The target is a metal-binding protein from the Halobacteriales, or possibly a single domain of one. Its binding site is largely helical, with leucine, isoleucine, methionine and tyrosine side chains accompanied by charged residues and a few loop positions.

The target sequence is: MSFGDRPLRDRPIPYCMRKQELVYLHGLLRQIREYYEREHGEPVQTPGYDTCDVSPTAIHRSKADQEEAVLTLLAELTESMEGRHQMSPDAD

The binder is a nanobody (VHH), which starts as: EVQLVESGGGLVQPGRSLTLSCAASGFTVSKAVMGWYRQAPGKQRELVAAILRNFKYYADSVKGRFTISRDNAKNSIYLQMNSLRPEDTALYYCAAFDRTSRMLYWGQGTQVTVSS

Co-folded model of the target and the binder:
Amino acid sequence: MSFGDRPLRDRPIPYCMRKQELVYLHGLLRQIREYYEREHGEPVQTPGYDTCDVSPTAIHRSKADQEEAVLTLLAELTESMEGRHQMSPDAD
Amino acid sequence: EVQLVESGGGLVQPGRSLTLSCAASGFTVSKAVMGWYRQAPGKQRELVAAILRNFKYYADSVKGRFTISRDNAKNSIYLQMNSLRPEDTALYYCAAFDRTSRMLYWGQGTQVTVSS
């Protein structure tokens, strides 16, 4: 309903996600990875993300650091899902 | 120009069901990370369910009771909520991360109240 302004307002162009929104997305991807690992019984390989060494709650890290971590995690997580378990090798 | 419009909230008794809908425009839901979050008064917004490609995530508190789904033809996602409990009472938000725009979008939220 109404919790004040939406986090999507007043965004600079062309690419500008506020730090809070990056934190939400980072947390989402971490929860997806952890759940996926639990469902499949083994770690998901995200070496680029792991090298970033940024957690969703690292409030002292810059917006750029959070963005790099988030985009790297999304790419590696998506690739791992398609390769590891062949979730939909046919039509998907 | 991107919009997410939630609907389907309401007041229901414990044990009943509701289906939430989120209609998207301005991007393609099948190419986005889509999710449902909820926020109860005085609490932080928490992820409830998400869909990425064909993988579906559920928070432990809702696994087995809630089902997320996607209808690509209607560019929409849904949350089927069964066996509702008072602790499910919250404002439910649809969220989308579109990799093309690199933006996280939120809907306005739809209220779910579970009370006897």

Residues are numbered sequentially along each chain, not by an antibody convention. Every structure and outcome here is a computed view of the interface, and none is a laboratory measurement. Each candidate carries one or two substitutions in the binder and is compared with the current lead, initially the starting design.

The first candidate carries Tyr58→Ile in CDR2, where the tyrosine only grazes target Tyr35. The substitution appears beneficial to predicted binding, and this candidate becomes the current lead. Isoleucine touches that residue just as lightly, but binder Val33 gains target Leu25 and Leu29, and binder Tyr37 meets target Leu28. A few CDR2 contacts lapse, including a hydrogen bond to target Gln31. The benefit may be indirect, arising from closer packing against the target's leucines.

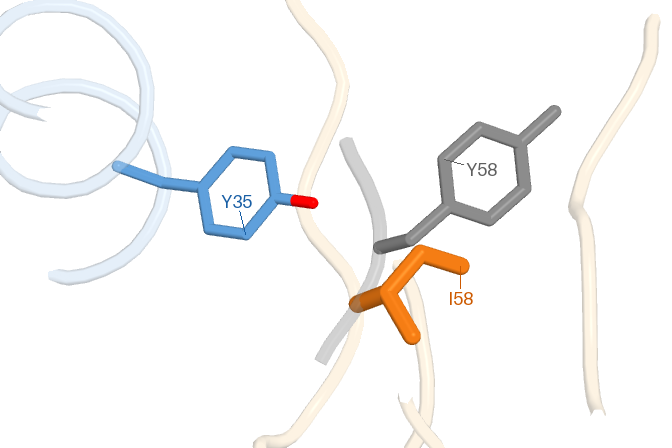
Tyr58→Ile beside target Tyr35, with the old side chain in gray, the new one in orange and the target in blue. Dashes in these pictures mark polar contacts in a single prediction; the text goes by what most predictions agree on, which may be fewer bonds.

Leu104→Ala shortens a CDR3 side chain that rests against target Met17 and Glu21. The computed call is worse, so leucine stays. Alanine still touches both residues, but the binder shifts on the target, and binder Tyr57 loses target Ile32. A lone methyl group is probably too short to fill this space in the original orientation.

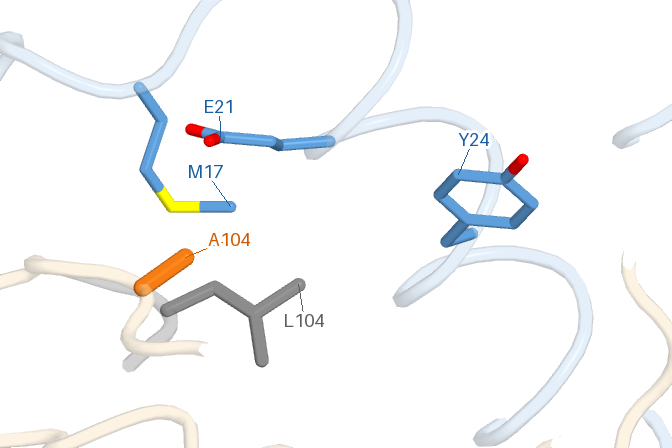
Leu104→Ala with target Met17, Glu21 and Tyr24.

Tyr105→Phe removes the hydroxyl from a CDR3 residue that has no persistent contact with the target. The variant is predicted to leave this binder just as able to bind, and it is not carried forward. Phenylalanine makes no lasting contact either, so the hydroxyl presumably has little to do at the interface.

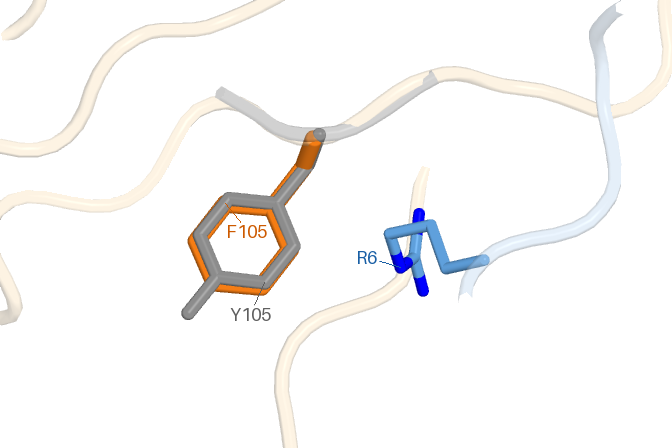
Tyr105→Phe with target Arg6, the old binder superimposed on the new pose.

Ile51→Arg puts a long, positively charged side chain in CDR2, where isoleucine brushes target Ile32. In the prediction it appears beneficial to binding, and Arg51 joins the current lead. Arginine also only brushes that residue, while binder Met103 loses target Cys16. These contacts do not explain the gain, although attraction to an acidic target loop is one possibility.

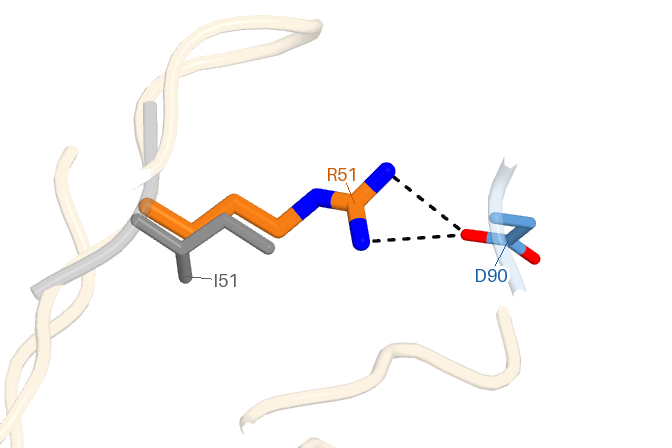
Ile51→Arg with target Asp90.

Leu52→Ile moves the branch point of a CDR2 side chain lying against target Leu74, Leu77 and Met81. The computed call is far worse, and the lead keeps leucine. Isoleucine retains target Met81 but exchanges both leucines for target Ile32, and binder Arg53 loses its own contact with the methionine. The two isomers are equal in size and similarly hydrophobic, so shape is the likely cause: branching at the β-carbon puts bulk near the backbone and less at the tip.

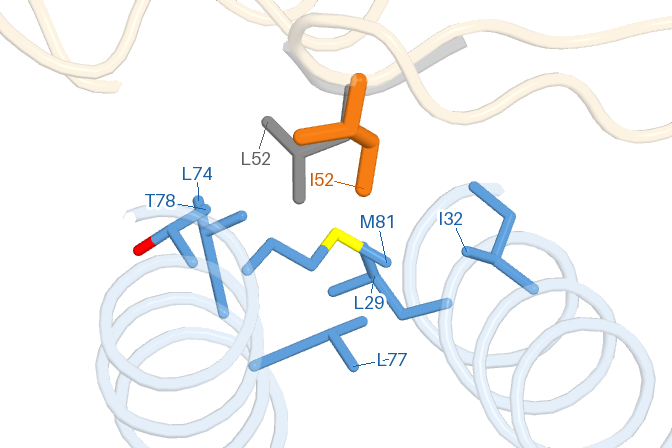
Leu52→Ile among target Leu29, Ile32, Leu74, Leu77, Thr78 and Met81.

Tyr57→Thr replaces a CDR2 ring that lies across target Gln31, Ile32 and Tyr35. This candidate is expected to be less able to bind the target and is set aside. Threonine reaches the same three residues, but binder Lys63 leaves target Tyr35 and sits near the like charge of target Arg38. A small polar side chain probably covers this stretch of helix less fully than a broad ring, even with the same neighbours.

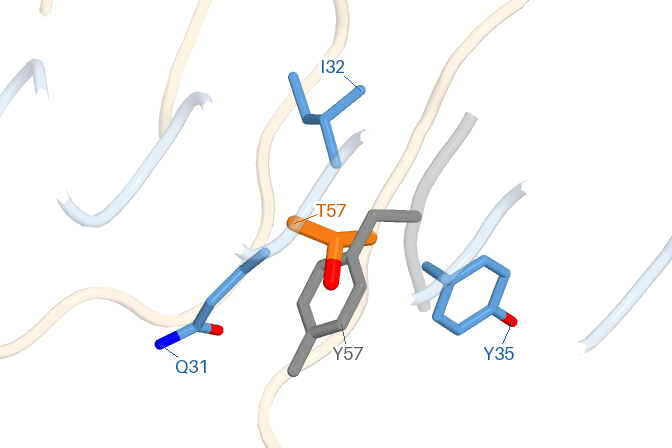
Tyr57→Thr against target Gln31, Ile32 and Tyr35.

Arg53→Ala truncates a CDR2 residue that leans on target Met81 and forms a salt bridge with target Glu82. The substitution appears strongly detrimental to modelled binding, so arginine remains. Alanine keeps only a glancing contact with the glutamate, and binder Val33 loses target Leu25 and Leu29. Charge and chain length disappear together, so this candidate alone cannot show which matters more.

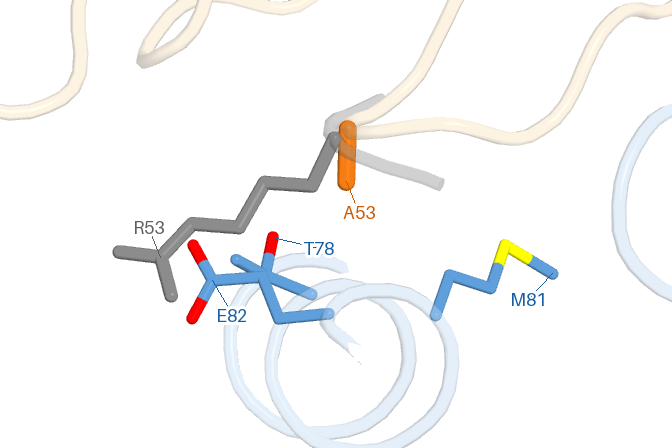
Arg53→Ala with target Thr78, Met81 and Glu82.

Phe97→Arg and Arg102→Thr come together in CDR3. The phenylalanine sits among target Met17, Leu25, Leu71 and Leu74, while the original arginine skims target Tyr15, Met17, Glu67 and Leu71. The predicted call is far worse, and neither substitution is kept. The binder cannot be placed reliably, so there are no new contacts to read. Burying a charge among hydrophobic side chains is a plausible cause, though the two changes cannot be separated.

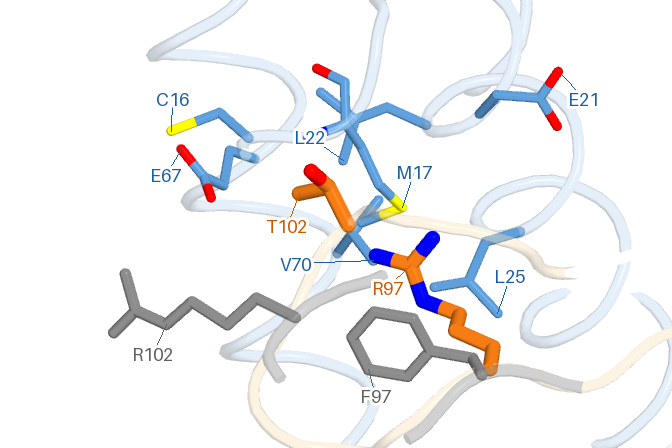
Phe97→Arg and Arg102→Thr overlaid on the earlier design's pose, with target residues including Met17, Leu25 and Glu67.

Leu104→Thr places a polar, β-branched residue where leucine meets target Met17 and Glu21. The variant is predicted to leave the binder much less able to bind, and the lead is unchanged. Threonine touches both partners, while binder Arg53 loses target Met81. Short reach, a hydroxyl and bulk near the backbone could each make it a poor replacement for leucine.

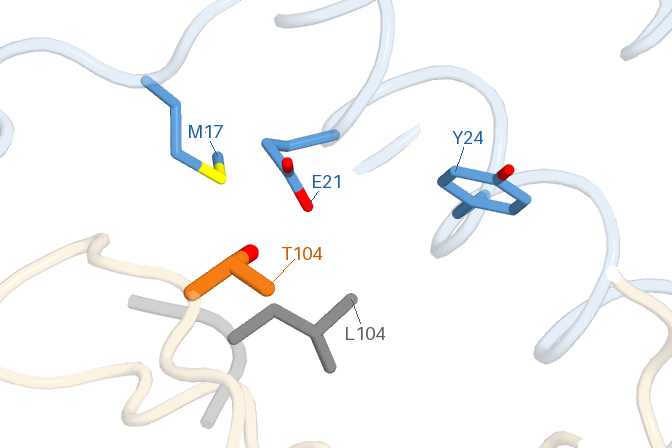
Leu104→Thr with target Met17, Glu21 and Tyr24.

Phe97→Tyr and Leu104→Met alter both the ring that contacts target Met17, Leu25, Leu71 and Leu74 and the leucine beside target Met17 and Glu21. The pair appears beneficial to predicted binding, and both enter the current lead. Tyrosine keeps the ring's partners except target Leu71, methionine keeps both of leucine's, and binder Met103 regains target Cys16. Aromatic packing is preserved, and a flexible, unbranched methionine may settle more easily against the surface, but neither substitution can be credited alone.

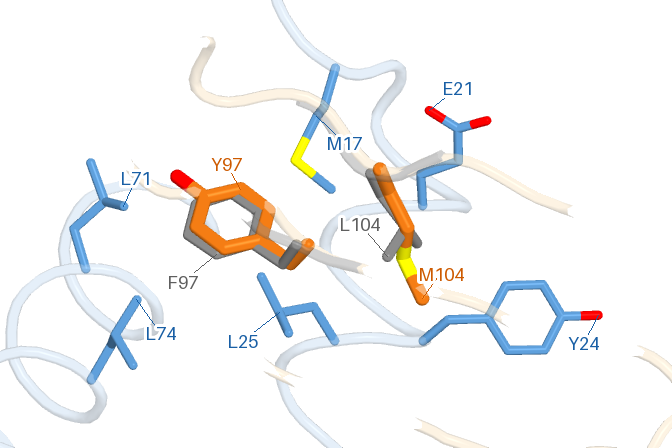
Phe97→Tyr and Leu104→Met with target Met17, Glu21, Tyr24, Leu25, Leu71 and Leu74.

Tyr57→Arg and Arg102→Pro replace the ring on target Gln31, Ile32 and Tyr35 and an arginine that now forms a salt bridge with target Glu67. The computed call is far worse, so both are dropped. No dependable bound arrangement emerges. Losing the aromatic face, losing the ion pair or constraining the CDR3 backbone with proline might each contribute.

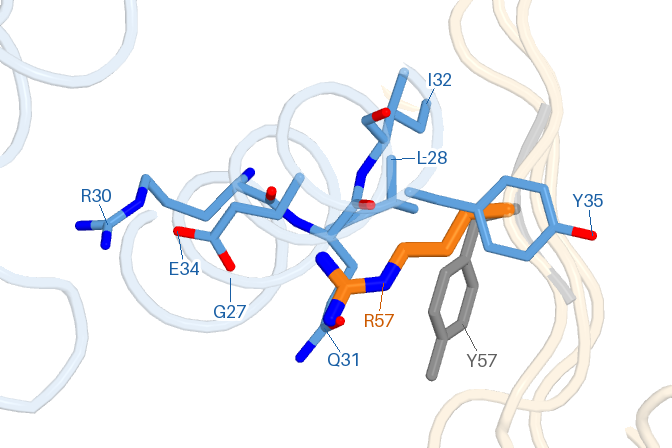
Tyr57→Arg overlaid on the earlier design's pose, with target residues including Gln31, Ile32 and Tyr35.

Met104→Ile exchanges one hydrophobic residue for another against target Met17 and Glu21. The variant is expected to be much less able to bind, and methionine stays. Isoleucine has the same partners, so the contacts offer no explanation. Since threonine also fares badly here, the position may tolerate β-branching poorly regardless of polarity.

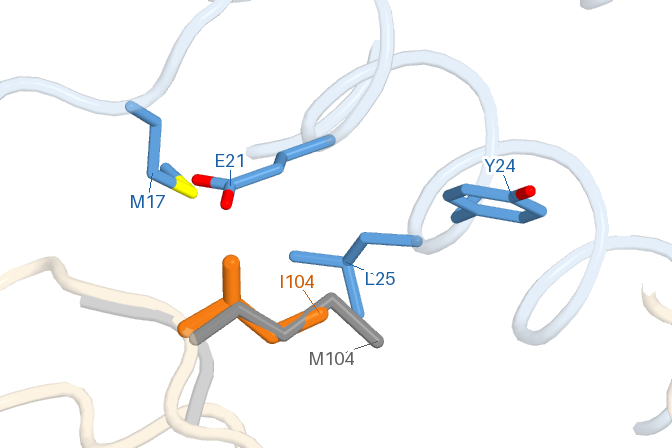
Met104→Ile with target Met17, Glu21, Tyr24 and Leu25.

Arg53→Leu removes the charge from a side chain that, in the current lead, rests on target Met81. The substitution appears inconsequential for predicted binding and is not adopted. Leucine keeps that contact and adds target Thr78. Binder Asn54, Phe55 and Arg99 gain contacts on the same stretch of helix, while binder Val33 loses target Leu74. Set beside the alanine result, this suggests that enough hydrocarbon to reach target Met81 matters more than charge.

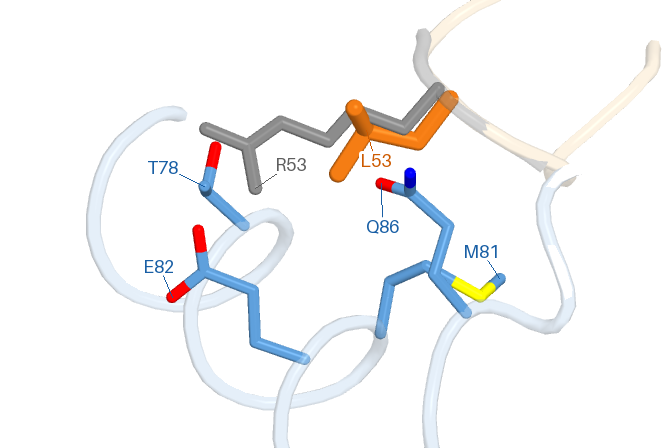
Arg53→Leu with target Thr78, Met81, Glu82 and Gln86.

Tyr57→Phe takes the hydroxyl off the ring that covers target Gln31, Ile32 and Tyr35. The computed call is no real difference, and the lead retains tyrosine. Phenylalanine contacts the same three residues. Given the poorer result with threonine, the ring is probably the useful part of this side chain.

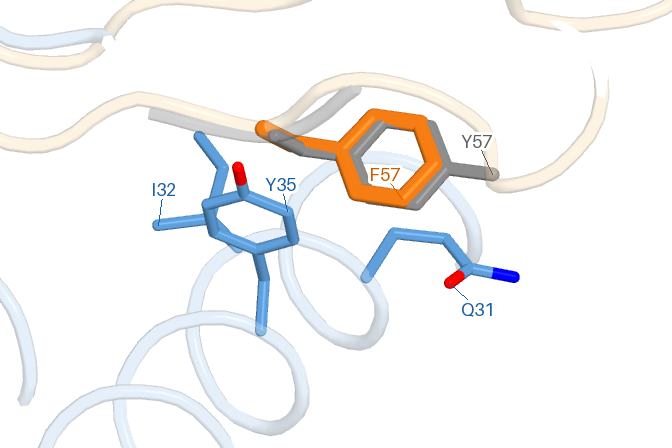
Tyr57→Phe against target Gln31, Ile32 and Tyr35.

Arg53→Lys changes the charged tip of the side chain that lies on target Met81. The variant is predicted to leave the binder about as able to bind as before, so arginine is retained. Lysine preserves the contact, consistent with its methylene groups doing the same work as those of arginine.

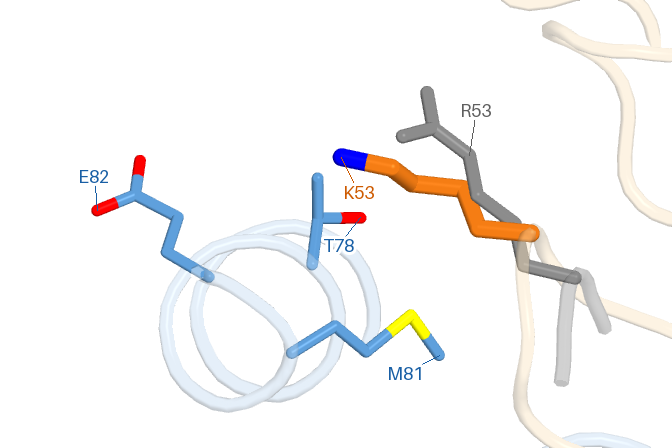
Arg53→Lys with target Thr78, Met81 and Glu82.

Tyr97→Leu puts an aliphatic side chain in place of the ring among target Met17, Leu25 and Leu74. It appears strongly detrimental to modelled binding, and tyrosine stays. The prediction no longer settles on a trustworthy placement for the binder. Hydrophobicity alone seems insufficient here, and the patch probably needs the reach and flat face of an aromatic ring.

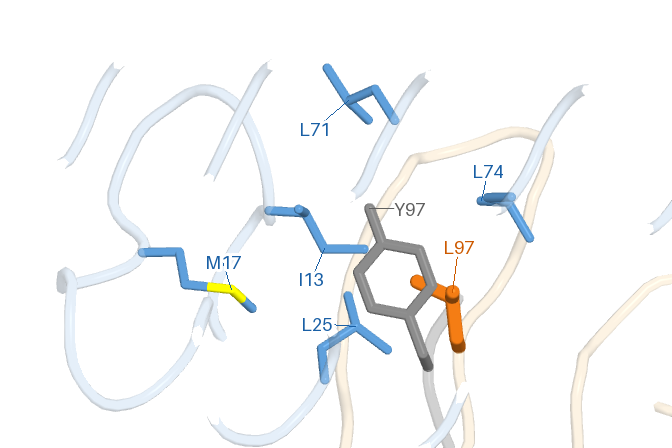
Tyr97→Leu overlaid on the earlier design's pose, with target Ile13, Met17, Leu25, Leu71 and Leu74.

Leu52→Ile recurs, now in a lead containing Tyr97 and Met104, with the leucine still against target Leu74, Leu77 and Met81. The computed call is worse, and leucine is kept. Isoleucine trades all three partners for target Ile32 and Thr78. Binder Phe55 gains target His85, but binder Arg102 loses its salt bridge to target Glu67. A loss in both backgrounds supports the inference that this position depends on leucine's shape.

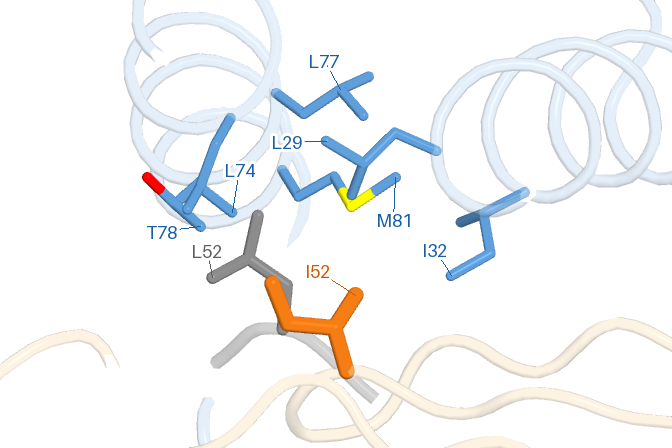
Leu52→Ile with target Leu29, Ile32, Leu74, Leu77, Thr78 and Met81.

The best design in the series combines Ile51→Arg, Tyr58→Ile, Phe97→Tyr and Leu104→Met. It is predicted to bind far better than the starting design, and its interface is modelled with confidence. In this complex, binder Arg51 and Lys56 form salt bridges with target Asp90 and Asp92 respectively, which lends some support to an electrostatic role for Arg51.

Its sequence is: EVQLVESGGGLVQPGRSLTLSCAASGFTVSKAVMGWYRQAPGKQRELVAARLRNFKYIADSVKGRFTISRDNAKNSIYLQMNSLRPEDTALYYCAAYDRTSRMMYWGQGTQVTVSS

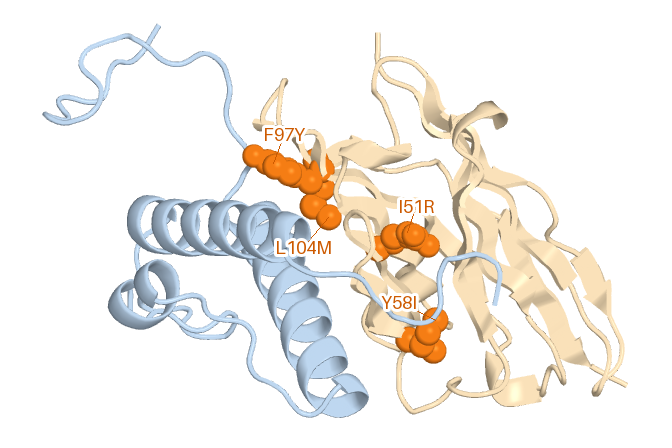
The whole final complex, with the target in pale blue, the binder in pale orange and the side chains that differ from the start as orange spheres.

For this target, the predictions favor hydrophobic side chains of particular shapes. Binder position 97 calls for an aromatic ring against target Met17, Leu25 and Leu74, and position 57 for tyrosine or phenylalanine across target Gln31, Ile32 and Tyr35. Leucine suits binder position 52, while position 53 needs enough length to reach target Met81, which arginine, lysine and leucine all supply. Position 104 favors methionine or leucine beside target Met17 and Glu21. Binder Ile58 and Arg51 are also favored, for less certain reasons. Binder Val33, Tyr37, Leu47 and Trp106 extend the packing and several salt bridges accompany it, although their individual contributions are largely untested.

The predictions argue against β-branched residues at binder positions 52 and 104, alanine at 53 or 104, and loss of the ring at 57 or 97. At 52, 97 and 104, even exchanging one hydrophobic residue for another can carry a large predicted cost, so reach and branching deserve as much attention as polarity.